# Mutating an antibody Fv against a MaoC-like protein

The target is a MaoC-like domain-containing protein from Pseudomonadota. All structures here are models, and all effects on binding are computed from them rather than measured.

Target: MKNLPLYFEDFKIGMSIKTQPKKITKEEIINFAKSYDPQSFHIDEEEAKKGPFKRLVSSGFMTLGKSFTQFFETGVIEGTGMGAWGIDELRWTKPVYPEDILVTQVEILEKKISSKNPSRGTVRSHQTVFNQNNEIVMTWISNFMIKTKVSS

Starting design: VH: QVHLVQSGSELKKPGASVKVSCKASGYKITDSQTKWVRQAPGQGLEWMGWIDAKTGELAYAQGFTGRFVFSLDTSVDTAFLEISSLKTEDTGIYYCATADNGGYDYQPPFNGLLDVWGRGTLVTVSS VL: QSVLTQPPSASGTPGQSVNISCSGSSSKIGSILIYWYQQLPGTAPKLLIYRDNRRPSGVPDRFSGSKSDTSASLAISGLRSEDEADYYCATEFMLTNNWLFGGGTKLTVL

Modelled complex:
Amino acid sequence: MKNLPLYFEDFKIGMSIKTQPKKITKEEIINFAKSYDPQSFHIDEEEAKKGPFKRLVSSGFMTLGKSFTQFFETGVIEGTGMGAWGIDELRWTKPVYPEDILVTQVEILEKKISSKNPSRGTVRSHQTVFNQNNEIVMTWISNFMIKTKVSS
Amino acid sequence: QVHLVQSGSELKKPGASVKVSCKASGYKITDSQTKWVRQAPGQGLEWMGWIDAKTGELAYAQGFTGRFVFSLDTSVDTAFLEISSLKTEDTGIYYCATADNGGYDYQPPFNGLLDVWGRGTLVTVSS
Amino acid sequence: QSVLTQPPSASGTPGQSVNISCSGSSSKIGSILIYWYQQLPGTAPKLLIYRDNRRPSGVPDRFSGSKSDTSASLAISGLRSEDEADYYCATEFMLTNNWLFGGGTKLTVL
Repeated sequence: MKNLPLYFEDFKIGMSIKTQPKKITKEEIINFAKSYDPQSFHIDEEEAKKGPFKRLVSSGFMTLGKSFTQFFETGVIEGTGMGAWGIDELRWTKPVYPEDILVTQVEILEKKISSKNPSRGTVRSHQTVFNQNNEIVMTWISNFMIKTKVSS
Repeated sequence: QVHLVQSGSELKKPGASVKVSCKASGYKITDSQTKWVRQAPGQGLEWMGWIDAKTGELAYAQGFTGRFVFSLDTSVDTAFLEISSLKTEDTGIYYCATADNGGYDYQPPFNGLLDVWGRGTLVTVSS
Repeated sequence: QSVLTQPPSASGTPGQSVNISCSGSSSKIGSILIYWYQQLPGTAPKLLIYRDNRRPSGVPDRFSGSKSDTSASLAISGLRSEDEADYYCATEFMLTNNWLFGGGTKLTVL
């Protein structure tokens, strides 16, 4: 049995991870948007009905944060993650609404040890986020920095 | 090497019961879910459902919620499908399947592909 | 509920290319992940393509997958007699761990 968290050496290309589902609430949509994306269709249901989505809709930035939270809560990088240096190819492909349930599917694409600092490496992973209707709502690629076992 | 060994063919009469087995080899059954798929003669693949050996959670597809029972014996790394009150339309090949997580036996959150299949058990139900 | 629709049959001659299509009845294919399975006569299904266009180790590159908003396609180039088999598209329902298979396409190599 493999124990969590994973160190750099434990990741394998093609490794597949599915997060626990998370429900998106109206309250968190509104609270996030008030601070970070204060467009009317993220904050005010009546204004949203007049807007391009015809409903209150989650900020794409909130959906990204939620997808990362889902991955973090798996425990895979807890204590071995050292941050990330970037996100590639982020796409918001469908709106996310109050009461939607999201699941993130993760696949490890590449891994590369740091030539300058062998105590860490980059693990590049693809995330696909699905809603309760099995529809893709967002995709993104993360470049996570992960500790090696040598450093620990 | 991860693989699934299924029990041999069964010839039954309507109204009887059958219990087919699916033995895990190269891993502990508690490290994965067992999936079940039916294929009637000359027909396509039909999803039946799954059972998780670690949690005991299971789900049956619609049409398989009555006479079909998934079970496990983790002491011998074996999953079972029991079909009661057999009907002639139950004739078919019954496959078990699971994921190979790159040679590692992974538990949640790891979920692998649906890529390890048993050879199937033919169940024939005829008068 | 979703249905994956495939032509019941396809054919080709050795050396040619063939495409096998997969479409949804009421949902856009572009919004779900598609898998492809090969079933040789008398054998269990074998995974050929996962997540639209990815090949597992050991699957030759003459098998390829593609997907648009409205359909998915399995392409087989350099057709060989041993490619004569049934081919299924499939998808996984991520919340429930249930799978859905297309009706299958019987490929004949003439």

Numbering is sequential along each chain. Binder residues carry VH or VL; unprefixed residues are the target's.

Initially, CDR-H3 hydrogen-bonds along the target strand from S16 to K18, with VH F110 among L4, L6, M15, I17 and V76. The light chain covers the neighbouring sheet around F130 and forms salt bridges to K18 and E107. Each trial mutates the best design so far, called the parent.

## Trial 1

The mutations are VH G112E, VL S31R and VL N97Y. The glycine has no stable contact, the serine meets E135 and the I136 backbone, and the asparagine hydrogen-bonds to K18.

This variant probably binds far less strongly. It cannot be placed reliably on the target, so contacts offer no explanation.

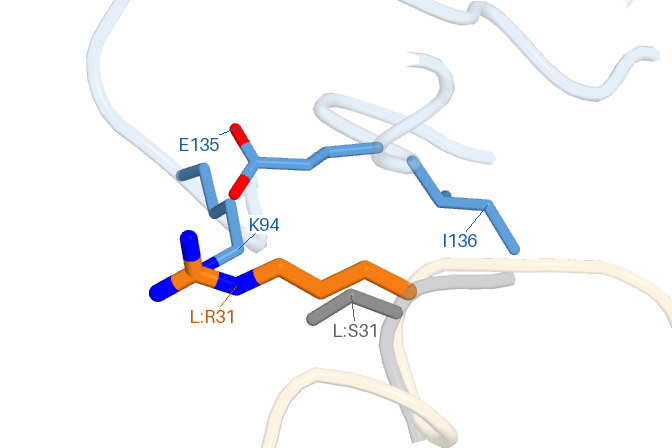
VL S31R is overlaid on the parent's pose near E135 and I136, with the old side chain gray, the new orange and target residues blue. In every panel, a dashed line is a polar contact in that particular model; some don't hold up in repeat predictions, and the text doesn't count them.

## Trial 2

VH P109T changes a proline touching I17, T74 and the K18 backbone. VH N111K replaces hydrogen bonding to S16, I17 and Q105, and VL Y50Q alters a framework partner of E107.

This binder should bind more avidly than the parent, and all three mutations carry forward. The threonine retains K18 and T74, while the lysine finds no lasting partner. The glutamine bonds to both E107 and the G14 backbone. Elsewhere, VH K28 reaches M1 and VH D105 pairs with the K2 backbone. The wider footprint may explain the gain, though no mutation is isolated.

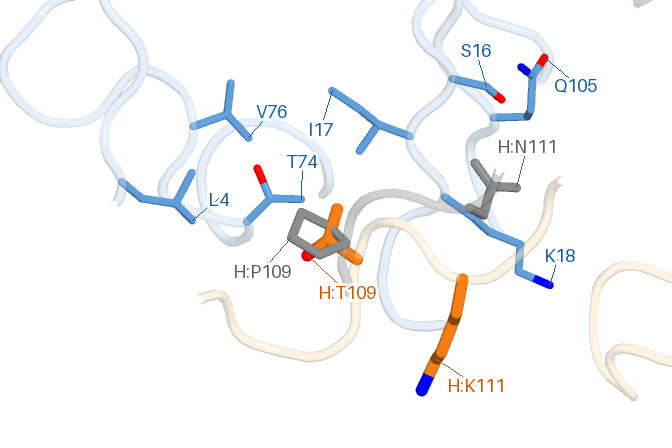
VH P109T and N111K appear with S16, I17, K18 and T74.

## Trial 3

VL R51K changes an arginine bonded to E107 and H126, and VL N97A shortens a partner of K18.

As for this pair, the binder ends up binding far worse in the prediction. Lysine keeps the E107 salt bridge but misses H126, and alanine releases K18. The heavy chain also loses contacts at M1, K2 and K18. Preserving charge apparently does not preserve the network.

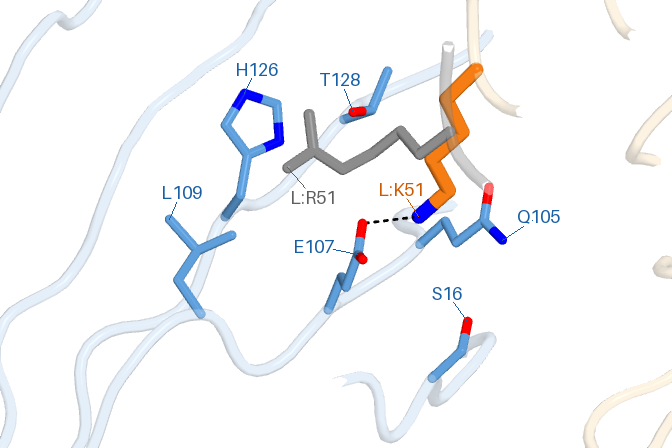
VL R51K is shown beside E107 and H126.

## Trial 4

VL L33S shrinks a leucine lying against T128 and F130, while VL R54Y replaces an arginine salt-bridged to E107.

Predicted binding stays about where it was, and the parent is kept. Serine still touches F130; tyrosine rests against G14 and L109 and bonds to the I108 backbone. These gains may offset the lost contacts.

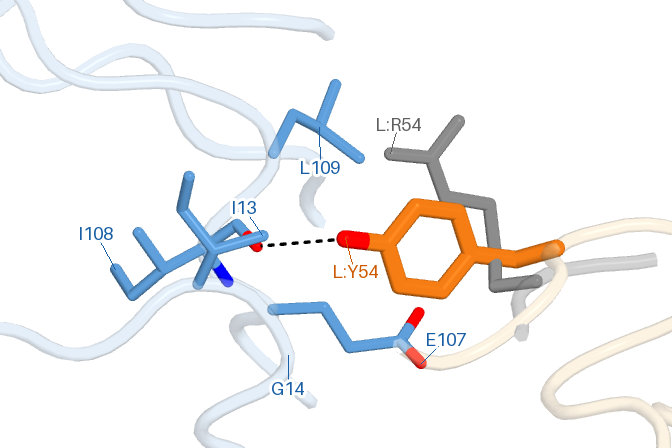
VL R54Y is drawn with G14, E107, I108 and L109.

## Trial 5

VH K28M, VH G103V and VL L33F alter residues that contact M1, the K2 backbone and the T128/F130 patch, respectively.

This combination is probably far looser than the parent, and its placement is uncertain. Branched valine may disfavor a loop shape that glycine allows, but the other mutations could also be responsible.

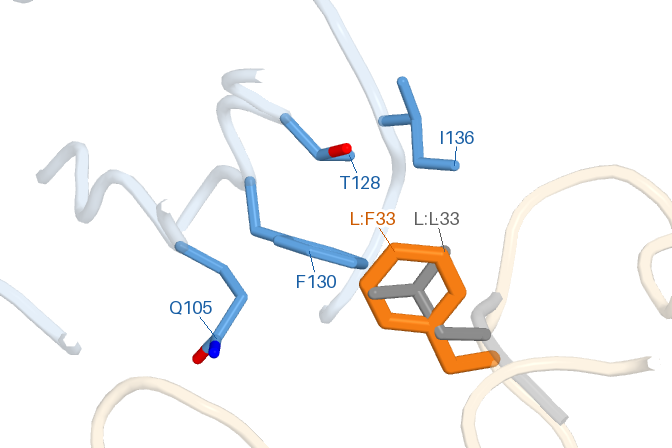
VL L33F appears with T128, F130 and I136.

## Trial 6

VH G103P replaces the glycine paired with K2, and VL R54K changes a salt-bridge partner of E107.

The variant probably binds much less strongly, and no dependable complex emerges. Proline restricts the backbone and lacks an amide hydrogen, which could upset pairing with K2.

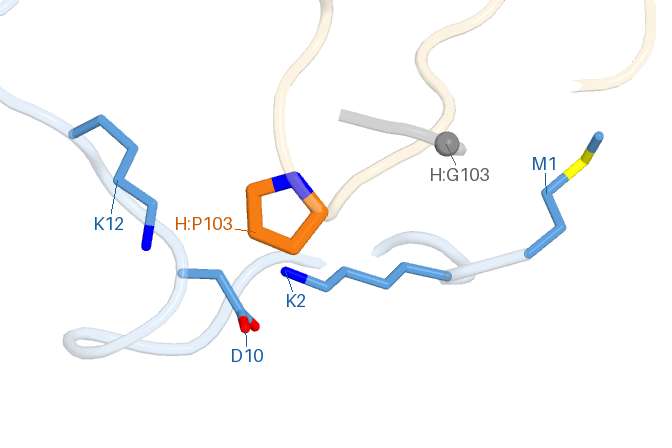
VH G103P is overlaid on the parent's pose near M1 and K2.

## Trial 7

VH L113P changes a leucine against S16, and VL F93L changes a ring against N134.

This binder should bind far less avidly than the parent. With no trustworthy pose to inspect, distortion of CDR-H3 by proline is only a guess.

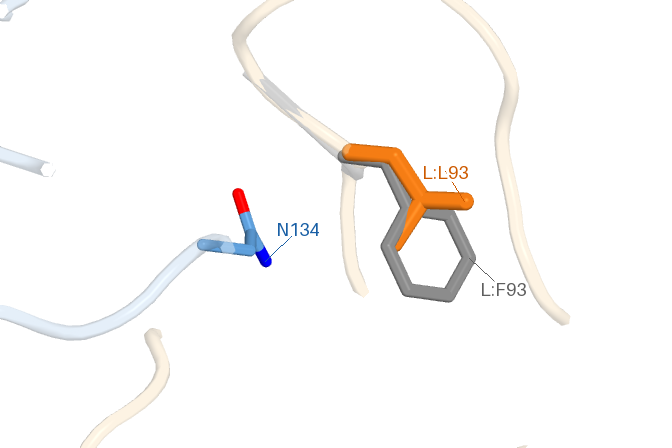
VL F93L is shown beside N134.

## Trial 8

VH Y106L replaces a ring touching L4, and VH G112Y enlarges a glycine that grazes K18.

As for these two, the binder ends up binding worse in the model. The new tyrosine contacts S16, K18 and Q105, but the leucine lets go of L4. The added contacts seemingly cannot repay the loss of that packing or of glycine's flexibility.

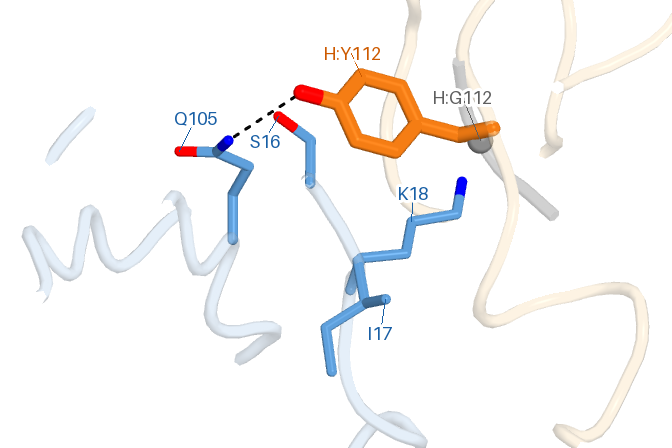
VH G112Y appears with S16, K18 and Q105.

## Trial 9

VH D105P and VH T109P change residues paired with the K2 and K18 backbones, respectively. VL E92H replaces a glutamate bonded to K18 and N134.

Predicted binding goes down sharply, with no reliable pose. The starting design accommodated VH P109, so suspicion falls more on the other proline and the lost negative charge.

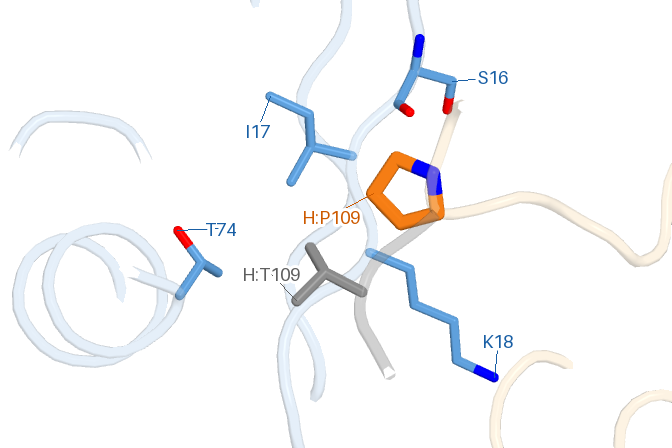
VH T109P is drawn with I17, K18 and T74.

## Trial 10

VH T109H changes the threonine contacting K18 and T74. VL M94P replaces a methionine lying across V103, Q105 and F130, its backbone bonded to K18 and N134.

The pair is probably looser than the parent. Histidine merely brushes K18, while proline keeps V103 and F130 but loses Q105 and the N134 hydrogen bond. Either mutation could account for the decline.

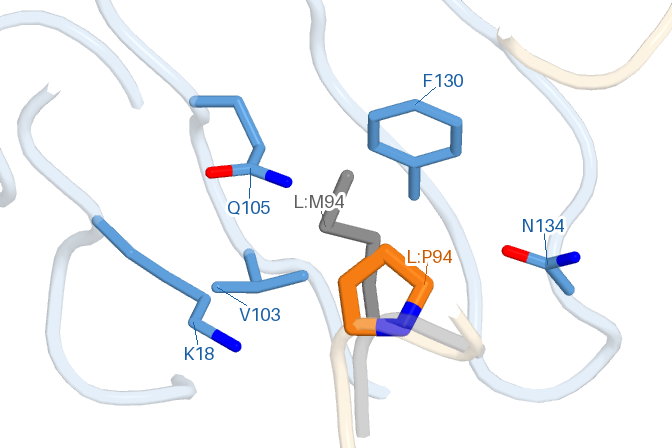
VL M94P appears with V103, Q105, F130 and N134.

## Trial 11

VH G103M replaces the glycine bonded to K2, and VL E92V replaces the glutamate paired with K18.

This variant probably binds far less strongly. Methionine leaves K2 and only skims K12, and neutral valine cannot form the salt bridge. VH K28 and VH Y104 also lose contacts near the target's N-terminus, suggesting that two anchors suffer together.

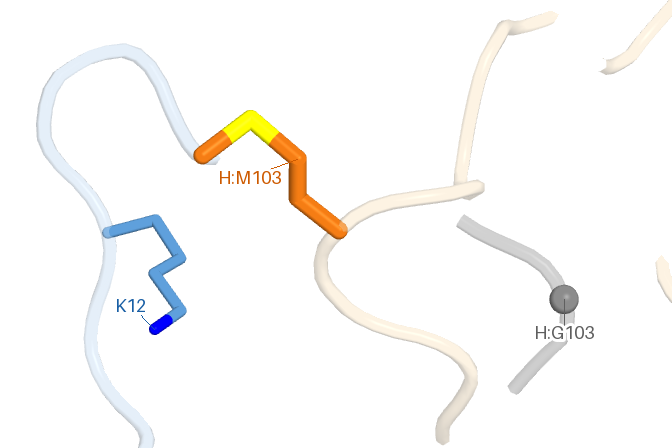
VH G103M is shown near K12, with the parent overlaid on the new pose.

## Trial 12

VL S31T adds a methyl group beside E135 and I136, and VL M94F puts a ring where methionine meets V103, Q105 and F130.

This binder should bind much less avidly than the parent. Its pose is unresolved, though flexible methionine may fit this patch better than a rigid ring.

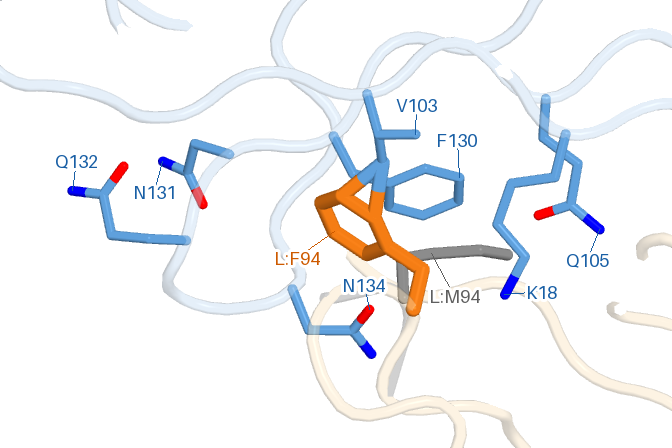
VL M94F is drawn with V103, Q105 and F130.

## Trial 13

VH P108F replaces a proline in faint contact with K18 and Q20. VH K111N restores asparagine where lysine has no stable partner.

As for this pair, the binder ends up binding far better in the prediction and becomes the parent. Phenylalanine lies against Q20 and T74, while asparagine contacts K18 and pairs with its backbone. VH T109 gives up K18 and T74, and VL S31 loses its I136 bond. Aromatic packing and a reseated loop plausibly outweigh those losses, though the credit cannot be divided.

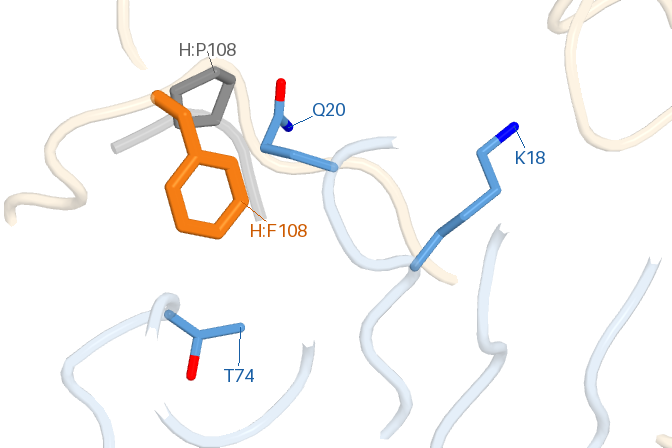
VH P108F appears with K18, Q20 and T74.

## Trial 14

VH G102T changes a glycine whose backbone bonds to K2, and VH Y106K replaces the ring against L4.

Modelled binding drops steeply. Threonine loses K2, and lysine leaves L4 to graze T74 and G75. Neighbouring backbone bonds to K2 and K18 vanish too, suggesting that CDR-H3 shifts more broadly.

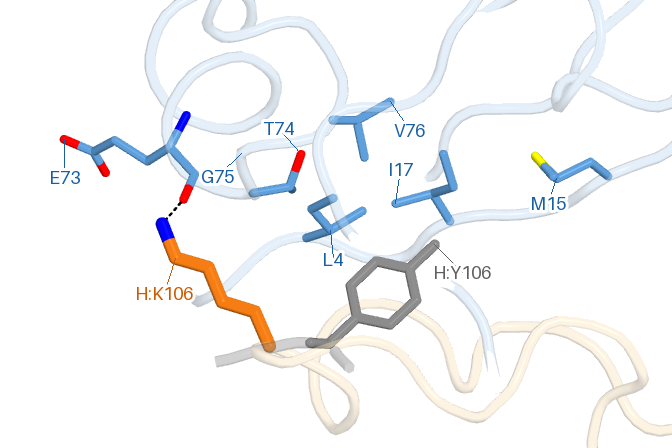
VH Y106K is shown with L4, T74 and G75.

## Trial 15

VH G112D and VL S31R change residues lightly touching the S16–K18 strand and the E135 region, respectively. VL M94P again replaces the methionine over V103, Q105 and F130.

The trio is probably far looser than the parent. Aspartate bonds to S16 and Q105, and arginine pairs backbones with I136. However, proline loses V103 and Q105, and CDR-H3 loses backbone bonds to K2 and K18, which likely matter more.

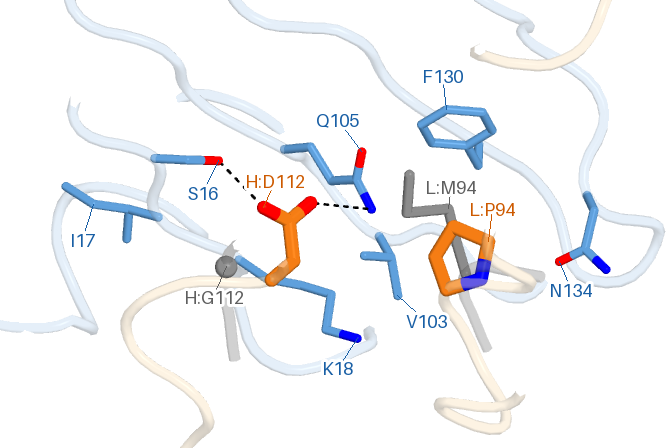
VL M94P and VH G112D appear with S16, K18, Q105 and F130.

## Trial 16

VH N111I and VL N97D replace asparagines hydrogen-bonded to K18, while VL S31T changes the serine skimming E135 and I136.

The variant probably binds far less strongly. Aspartate gains a K18 salt bridge and threonine engages E135 and I136, but isoleucine loses the K18 backbone bond and VH Y104 releases L4. Loop seating may outweigh the added charge pair, although the contacts hardly explain so large a drop.

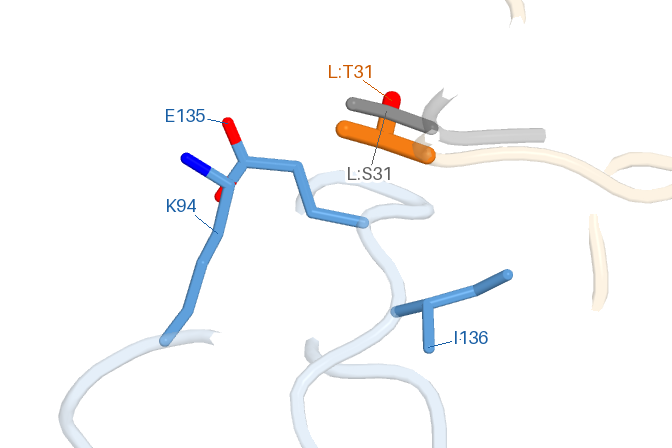
VL S31T is drawn with E135 and I136.

## The resulting design

The best design comes from trial 13 and is predicted to bind far better than the start. It carries VH P108F, VH P109T and VL Y50Q, and its interface is modelled with confidence.

Final design: VH: QVHLVQSGSELKKPGASVKVSCKASGYKITDSQTKWVRQAPGQGLEWMGWIDAKTGELAYAQGFTGRFVFSLDTSVDTAFLEISSLKTEDTGIYYCATADNGGYDYQFTFNGLLDVWGRGTLVTVSS VL: QSVLTQPPSASGTPGQSVNISCSGSSSKIGSILIYWYQQLPGTAPKLLIQRDNRRPSGVPDRFSGSKSDTSASLAISGLRSEDEADYYCATEFMLTNNWLFGGGTKLTVL

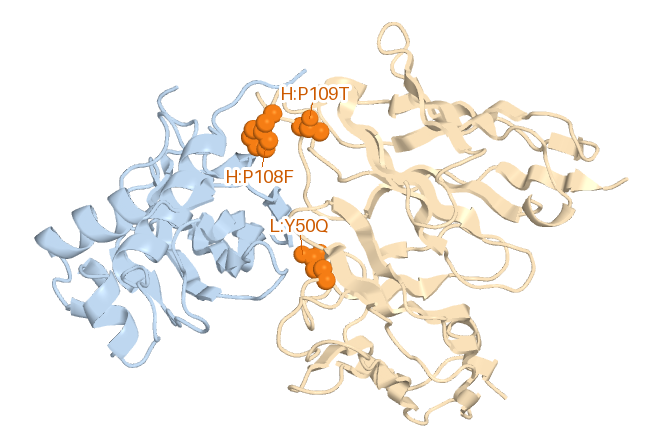
The final complex shows the target in pale blue and the binder in pale orange, with side chains changed from the start as orange spheres.

## What this target wants

The predictions favor a CDR-H3 whose backbone pairs with both K2 and K18. That suggests keeping glycine at VH 102, 103 and 112, aspartate at VH 105 and asparagine at VH 111. Aromatics supply the packing: VH Y104 and VH Y106 against L4, and VH F108 against Q20 and T74.

On the light chain, they favor polar VL Q50 and basic VL R51 at E107, acidic VL E92 and neutral VL N97 at K18, and flexible, hydrophobic VL M94 over V103 and F130. VL 33 and 54 tolerate at least one joint change.

They disfavor replacing those glycines, removing the VH Y106 ring, or putting proline or phenylalanine at VL 94, although each warning comes from combined mutations. Above all, they caution against gaining side-chain contacts at the expense of backbone pairing with K2 and K18.